# Reshaping a nanobody against a Limosilactobacillus metalloprotease

Our target was a matrixin family metalloprotease from Limosilactobacillus, a kind of enzyme that typically holds a catalytic zinc with three histidines. The site lay around that histidine motif and took in the neighbouring helices and loops.

Target sequence: MAEIGIFRLFKRLVIWTLIIGGCWLYFTNSQIQAASTAMIWSFRQRIVNLIGNNGENLNLSDSSQKSQQPDQQKTDSTTIPTNGRWATNTATIYVSTGNKTLDSAAQSAIQQWNQTGAFTFRPVTSRQQAEIVVSAMDNDSTNAAGLTKTSTNSINNHFVHANVYLNQRYLLDPGYGYDQQRIINTAEHELGHAIGLDHTKQVSVMQPAGSFYTIQPVDVQAVKKLYATN

Starting nanobody: QLQLVESGGGLVQPGGSLRLSCAASGFTFSKYYMAWVRQPHGKGLEYIATISEDGDFIYYSDSVKGRFTISRDNAKNTLYLQMNSLKPEDTAMYYCARLSRSSLAPIDYKGQGTQVTVSS

The predicted pose of the binder on its target:
């Protein structure tokens, strides 16, 4: 009877040691924390898409957070990947927007990201073969020029699919002032989300507004850092 | 009753200056990126300057960089554009614009505009 009680006590101690060790590894491992942050950001995006364009400020963290940090902080201090990542620095991609201008912009964006060497989009010939699908949308319910939705494997928190939408309501309407370069920048930005990058306040393709920048050195460094731990 | 009302346009000689103002009402001004955009007669819309909610990020197009200054006063719900060293090619209708809070923030509201004419 006492021997059985001691065995159950040791079993509980082993279980608690594993739980405590797992928690300690989680809190000390920046890569595990980065994956959790990316999952939270994905939930924020899903909530925004569900609520639509009602102007509701729904987020898991304050989206109006003001940076009090000087802009003189360089690269790694202000860009935090929050979307998760692919298992490796490559993914299959299929482009079919139904519009020649949007298809050309997406293909240019793929070429620009591939030329960086930091991430490789691999074109495939069908939607079913693709991990990333680029298509068009035509709506004003989101008030967004582009949109990226990611899905994760709940076991490892890696991306398994991404849908990238280019919104022709805004991108192809002359009243919104998108020239071809800004359409390309929009596609580059959404593919940056599909890689696992989040918004930043730096001069970056990942600026949240306006589509004014193509891929910058800070963006390449962020991708290399995100995938450095394979 | 969301409104953006531009003022301060007019006729000015090359090398002159103007200051545009935009009075905002009907929304929480301090929660939005704001922009100045312009449309020359018979041409498309051009983004010229963008400013974040608290002013910690500012973008200028190359055509105006170093000559124009965007600013905002969130206590007064007012957006400004100081335009210096004006050139004939700056002649356009100038609009105050609110950007969407969604990703890549297209214009979701634009004022009626104020005409700027730069002519000798």
């Amino acid at each position: 009877m006492a021997e059985i009680g001691i065995f159950r006590l040791f079993k509980r101690l082993v279980i608690w040691t594993l739980i405590i060790g797992g928690c300690w590894l989680y809190f000390t491992n920046s890569q595990i924390q980065a994956a959790s942050t990316a999952m939270i950001w994905s939930f924020r995006q899903r909530i925004v898409n569900l609520i639509g364009n009602n102007g509701e400020n729904l987020n898991l963290s304050d989206s109006s957070q003001k940076s009090q940090q000087p802009d003189q902080q360089k690269t790694d201090s202000t860009t935090i990947p929050t979307n998760g990542r692919w298992a490796t620095n490559t993914a299959t991609i299929y482009v079919s927007t139904g519009n020649k201008t949007l298809d050309s912009a997406a293909q240019s964006a793929i070429q620009q990201w591939n030329q960086t060497g930091a991430f490789t989009f691999r074109p495939v010939t069908s939607r079913q073969q693709a991990e990333i699908v680029v298509s068009a949308m035509d709506n004003d319910s989101t008030n967004a020029a582009g949109l990226t939705k990611t899905s994760t494997n709940s076991i490892n928190n890696h991306f398994v699919h991404a849908n990238v939408y280019l919104n022709q309501r805004y991108l192809l309407d002359p009243g919104y002032g998108y020239d071809q370069q800004r359409i390309i920048n929009t596609a580059e930005h959404e593919l940056g989300h599909a890689i696992g990058l989040d918004h930043t306040k730096q001069v970056s393709v990942m600026q949240p507004a306006g589509s004014f920048y193509t891929i910058q050195p800070v963006d390449v460094q962020a991708v290399k850092k995100l995938y450095a731990t394979n | 009753q969301l409104q953006l009302v531009e003022s301060g346009g007019g006729l000015v000689q090359p090398g002159g200056s103007l200051r545009l103002s935009c009075a905002a009402s009907g929304f929480t001004f301090s929660k939005y990126y704001m922009a100045w955009v312009r449309q020359p007669h018979g041409k498309g819309l051009e983004y010229i300057a963008t400013i974040s909610e608290d002013g910690d990020f500012i973008y200028y197009s190359d055509s105006v960089k170093g000559r124009f200054t965007i600013s905002r006063d969130n206590a007064k719900n007012t957006l400004y554009l100081q335009m210096n060293s004006l050139k004939p090619e700056d002649t356009a209708m100038y609009y105050c614009a609110r950007l969407s809070r969604s990703s890549l923030a297209p214009i979701d509201y634009k004022g009626q505009g104020t005409q700027v004419t730069v002519s000798s």

Nothing was assayed; all structures and effects on binding were a model's predictions. Numbering ran sequentially along each chain, without an antibody scheme.

At the outset, the binder's third hypervariable loop, CDR3, placed Leu104 against target Thr186, His189 and Glu190, and Pro106 against target Asn143, Ala144 and Tyr170. Binder Tyr33, Tyr47, Thr50, Phe57 and Tyr59 met the target loop from Gln207 to Tyr213. Each variant was built on, and compared with, the best design so far, which we called the baseline.

## 1. Lys31Asp

We began with Lys31Asp, which left the modelled interface essentially unchanged. Neither side chain held a steady contact with the target, probably explaining why a charge reversal mattered so little. We kept the starting design.

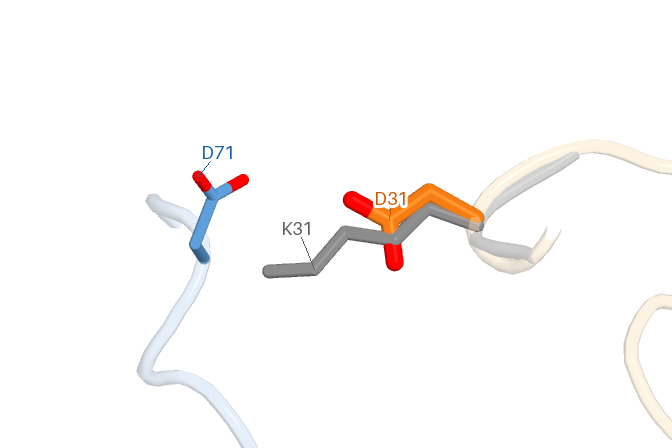
Lys31Asp near target Asp71, with the old binder laid onto the new pose; the old side chain is gray, the new one orange and target residues blue. These views use one predicted model apiece and draw its polar contacts as dashes; only those that persist from model to model count as bonds in the text.

## 2. Asp108His

With Asp108His, the modelled interface deteriorated. The aspartate had only grazed target Asn143, and the variant could not be placed reliably, so the contacts offered no explanation. Aspartate stayed.

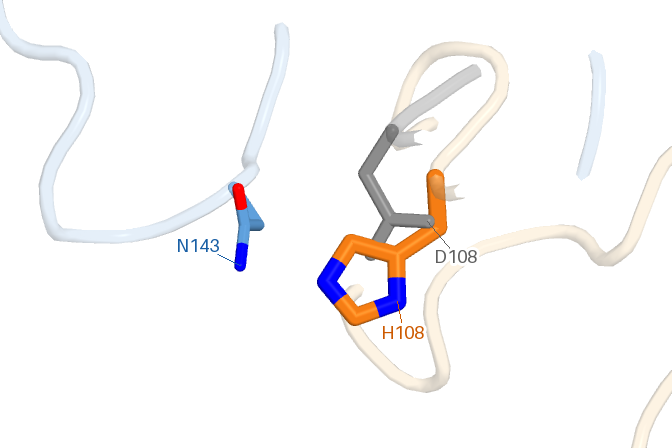
Asp108His beside target Asn143.

## 3. Asp54Phe

Asp54Phe made no appreciable difference to the modelled interface. Neither residue engaged the target steadily. Elsewhere, binder Asp56 gained a salt bridge to target Lys201, and binder Leu104 a backbone hydrogen bond to target Gly210, yet the baseline stood.

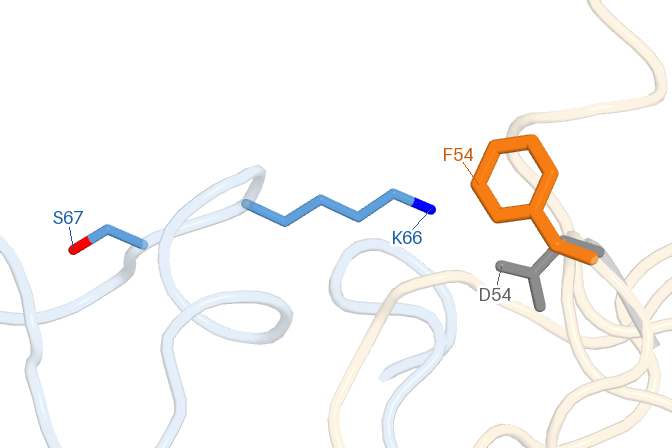
Asp54Phe with target Lys66 and Ser67.

## 4. Thr50Trp/Arg101Thr

The modelled interface deteriorated sharply with Thr50Trp/Arg101Thr. Binder Thr50 had rested against target Phe212, while binder Arg101 had no lasting partner. Tryptophan may have crowded the Phe212 patch, but with two substitutions and no dependable pose, we could not assign blame. Both were dropped.

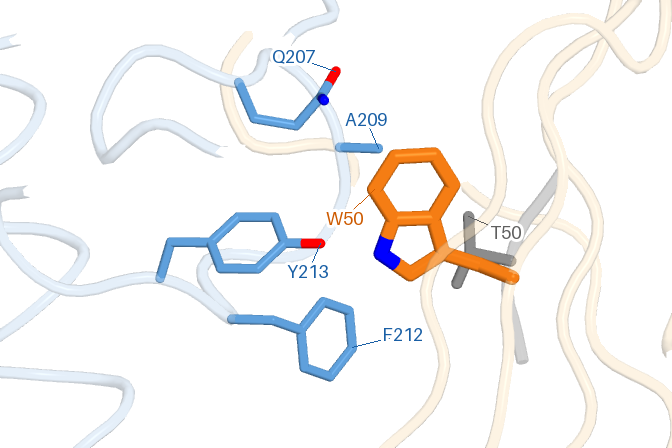
Thr50Trp among target Gln207, Ala209, Phe212 and Tyr213.

## 5. Leu99Ile

Next came Leu99Ile, and the modelled interface deteriorated severely. Leucine had merely brushed target Ala209, yet its isomer left the binder without a convincing placement. The contacts did not explain this; perhaps branching nearer the backbone disturbed the base of CDR3. We retained leucine.

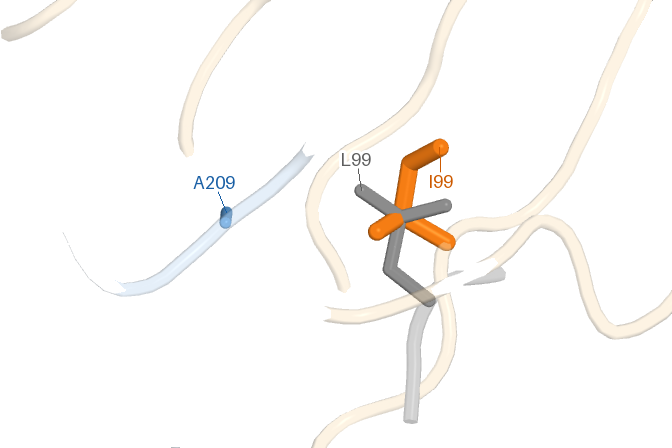
Leu99Ile next to target Ala209.

## 6. Ser103Asp

Ser103Asp improved the modelled interface. Serine had made only glancing contacts around the histidine motif. In a shifted pose, aspartate hydrogen-bonded to target His189, His193 and His199, and its backbone bonded to that of target Ala145. Binder Asp56 also gained a salt bridge to target Lys201.

These polar contacts plausibly outweighed the cost of bringing a negative charge close to target Glu190. This variant became the baseline.

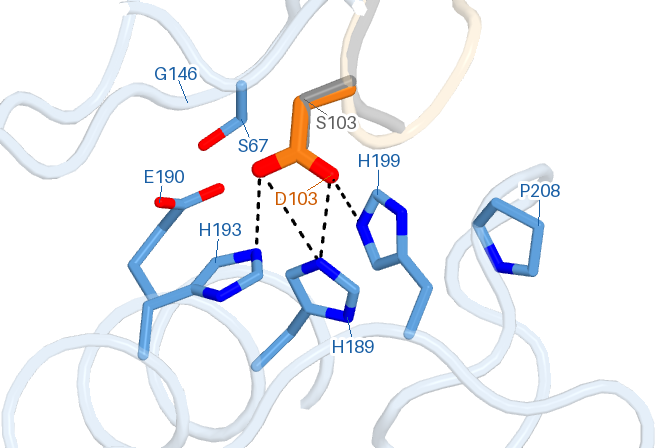
Ser103Asp with target residues including His189, Glu190, His193 and His199.

## 7. Leu104Gln/Pro106Trp

Under Leu104Gln/Pro106Trp, the modelled interface deteriorated greatly. The leucine had lain against target Thr186 and His189, and the proline against target Asn143, Ala144 and Tyr170; their replacements yielded no trustworthy pose. Added polarity at 104, added bulk at 106, or both could have been responsible. Neither was kept.

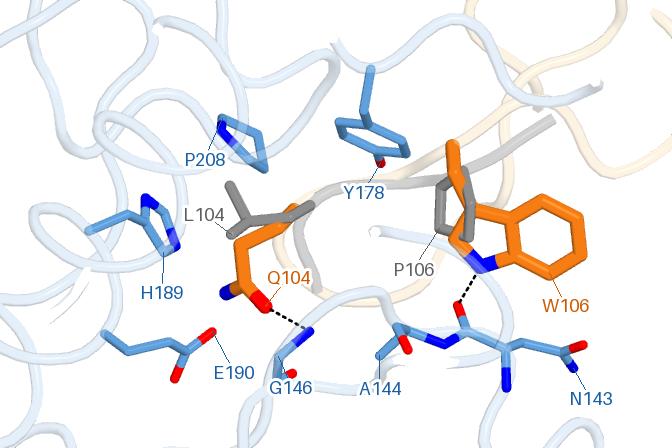
Leu104Gln/Pro106Trp with target residues including Asn143, Tyr178, His189 and Pro208.

## 8. Leu104Lys/Pro106Gly

Leu104Lys/Pro106Gly caused a large deterioration of the modelled interface. The same two packing side chains were removed, and no clear pose emerged. Lysine might have resisted burial, and glycine might have loosened the loop, but their effects could not be separated. The baseline held.

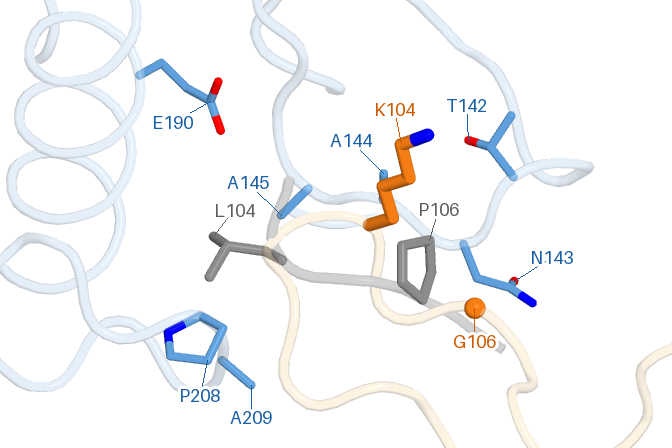
Leu104Lys/Pro106Gly with target residues including Asn143, Ala145, Glu190 and Pro208.

## 9. Asp103Gly/Pro106Val

The modelled interface improved with Asp103Gly/Pro106Val. Glycine gave up the aspartate's hydrogen bonds, but also removed the charge beside target Glu190. Valine kept proline's partners and added target Ala145. As the pose moved, binder Leu104 switched its backbone hydrogen bond from target Pro208 to Ala145, and binder Ser102 lost its packing against target Asn143 and Ala144.

A more flexible loop may have settled better into the site, although neither substitution could be credited alone. We carried both forward.

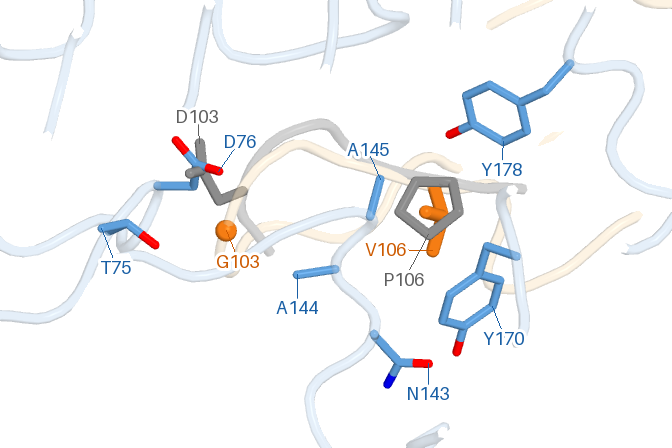
Asp103Gly/Pro106Val with target residues including Asp76, Asn143, Ala145 and Tyr170.

## 10. Leu104Tyr

When Leu104Tyr was introduced, the modelled interface deteriorated. Tyrosine kept the backbone bond to target Ala145 but stopped packing against it, reaching instead to target Ala209 and Ser211 and hydrogen-bonding to the latter's backbone. The pose shifted, suggesting that accommodating the large ring cost more than its new contacts returned. Leucine remained.

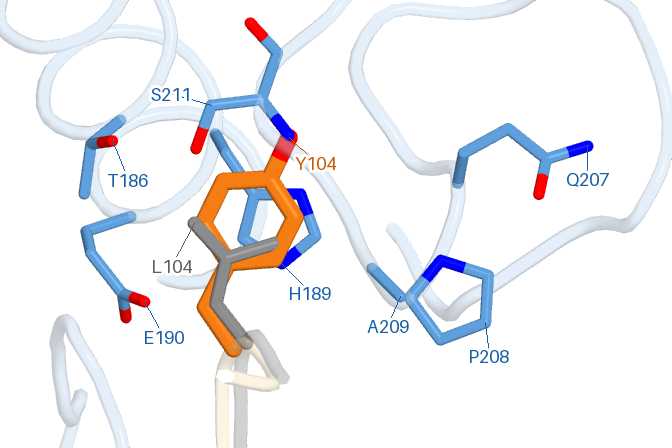
Leu104Tyr with target residues including Thr186, His189, Pro208 and Ser211.

## 11. Leu104Pro

At the same position, Leu104Pro improved the modelled interface. Proline preserved the backbone bond to target Ala145 and the contact with His189, while trading packing against target Ala145, Thr186 and Pro208 for Gly146 and Glu190. In the adjusted pose, binder Leu45 also reached target Gly177.

The compact ring may have fitted this spot while restraining the loop in a useful shape. Pro104 joined the baseline.

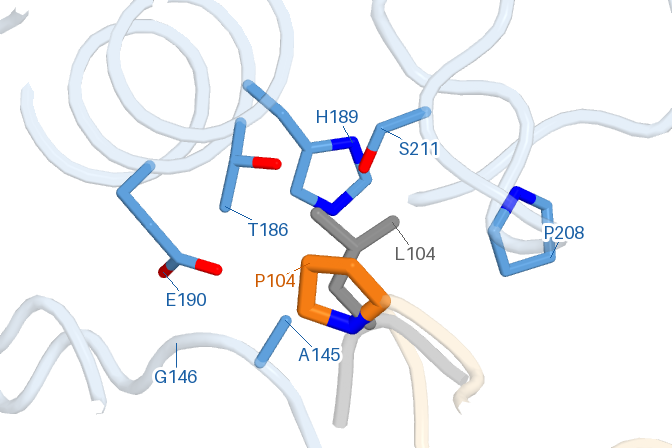
Leu104Pro with target residues including Ala145, Gly146, His189 and Glu190.

## 12. Tyr33Gln/Asp56Tyr

Tyr33Gln/Asp56Tyr made the modelled interface deteriorate steeply. In the baseline, binder Tyr33 hydrogen-bonded to target Gln207 and leaned on Ala209, whereas binder Asp56 hardly touched target Lys201. The variant had no reliable placement. Losing Tyr33 seemed the likelier cause, but the pair could not establish that, and we discarded it.

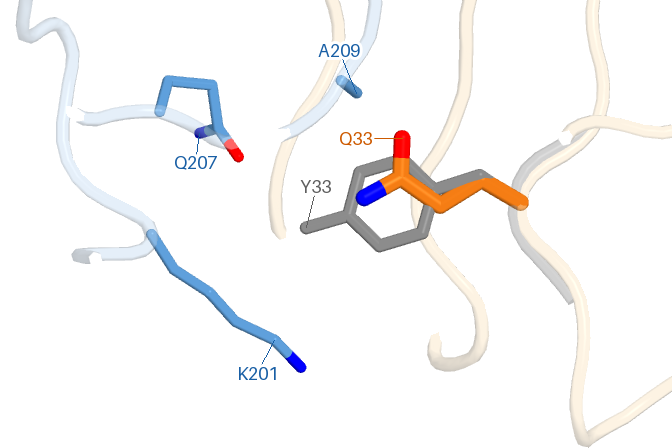
Tyr33Gln with target Lys201, Gln207 and Ala209, the variant laid onto the earlier design's pose.

## 13. Tyr33Leu

With Tyr33Leu alone, the modelled interface deteriorated heavily. Leucine still met target Ala209 but could not hydrogen-bond to Gln207. The pose changed, and binder Glu53 lost its salt bridge to target Lys201, as did binder Ser102 its hydrogen bond to the target Thr142 backbone. Hydrophobic contact alone was apparently insufficient here, so tyrosine stayed.

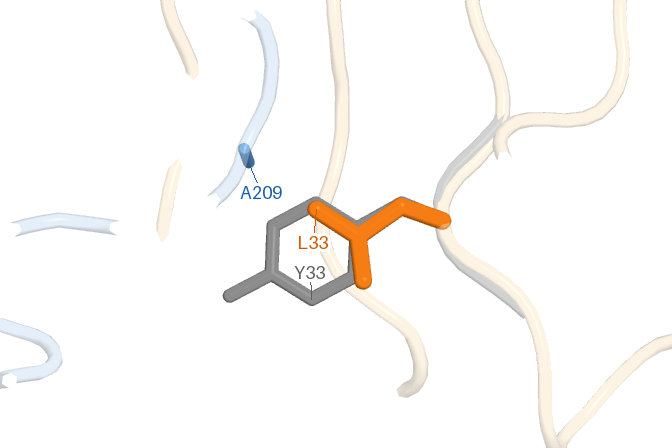
Tyr33Leu beside target Ala209, the old binder laid onto the new pose.

## 14. Val106Ile

The modelled interface held roughly level with Val106Ile. In a shifted pose, isoleucine kept target Asn143, Ala145 and Tyr170 as partners and exchanged Ala144 for Tyr176, while binder Asp56 formed a salt bridge with target Lys201. The extra carbon seemed tolerated without benefit, and we kept valine.

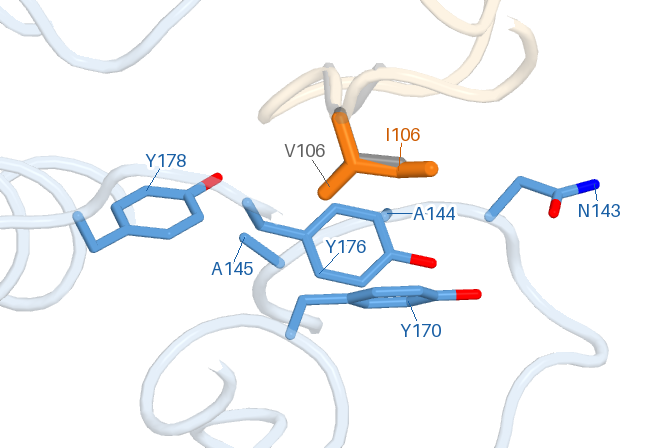
Val106Ile with target residues including Asn143, Ala145, Tyr170 and Tyr176.

## 15. Ser100Gly

After Ser100Gly, the modelled interface deteriorated. Serine had packed against target Asn143 and hydrogen-bonded to its backbone; glycine scarcely reached it. The pose moved and binder Ala105 gained contacts with target Ala209 and Gly210, apparently too little to replace that anchor. Serine was retained.

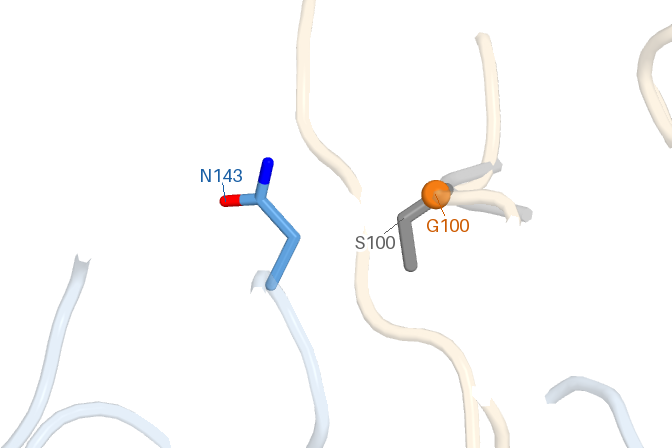
Ser100Gly beside target Asn143.

## 16. Phe57Gln/Val106Met

Phe57Gln/Val106Met brought a major deterioration of the modelled interface. Binder Phe57 had covered target Gln207 and Tyr213, and binder Val106 had nestled between the target's Asn143 loop and Tyr170. No credible pose remained. The lost ring, the longer methionine, or both may have mattered, and neither substitution was adopted.

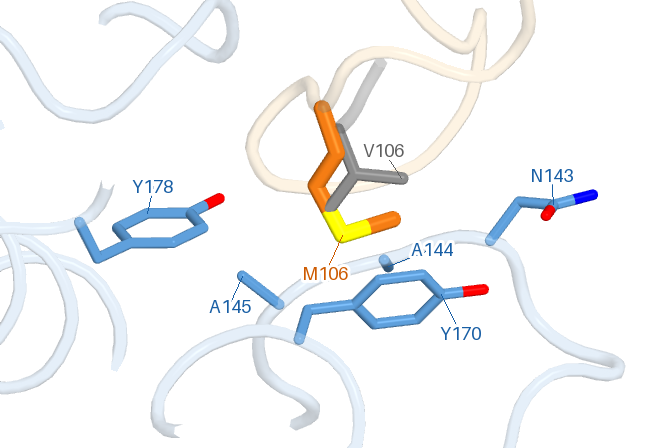
Val106Met with target Asn143, Ala144, Ala145, Tyr170 and Tyr178, the variant laid onto the earlier design's pose.

## What the target wanted

The best design overall was variant 11, carrying Ser103Gly/Leu104Pro/Pro106Val relative to the start. Its modelled interface was greatly improved, although predicted with only moderate confidence.

Final sequence: QLQLVESGGGLVQPGGSLRLSCAASGFTFSKYYMAWVRQPHGKGLEYIATISEDGDFIYYSDSVKGRFTISRDNAKNTLYLQMNSLKPEDTAMYYCARLSRSGPAVIDYKGQGTQVTVSS

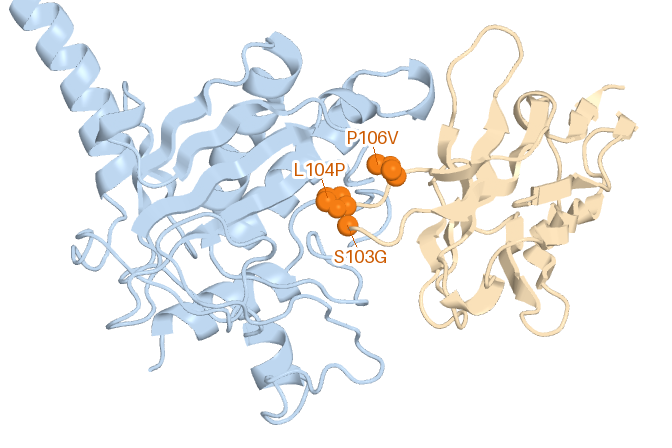
The whole final complex, with the target pale blue, the binder pale orange and side chains that differ from the start as orange spheres.

The predictions favored a compact CDR3 tip. At binder position 104, proline against target Gly146, His189 and Glu190 did better than leucine, and leucine better than tyrosine. At 106, valine or isoleucine suited the surface formed by target Asn143, Ala145 and Tyr170. At 103, aspartate surpassed serine, and glycine went further in combination with Val106.

Around that tip, the predictions favored keeping binder Tyr33, with its ring and hydroxyl, for target Gln207 and Ala209, binder Ser100 for the target Asn143 backbone, and leucine at 99. Binder Tyr47, Thr50, Phe57 and Tyr59 supplied largely aromatic packing around target Phe212 and Tyr213, and binder Glu53 paired with target Lys201, though none was varied alone.

The single substitutions to avoid were Tyr33Leu, Leu99Ile, Ser100Gly, Leu104Tyr and Asp108His. More tentatively, because they came in pairs, the predictions argued against glutamine or lysine at 104, tryptophan, glycine or methionine at 106, bulk at 50, and loss of the aromatic ring at 57.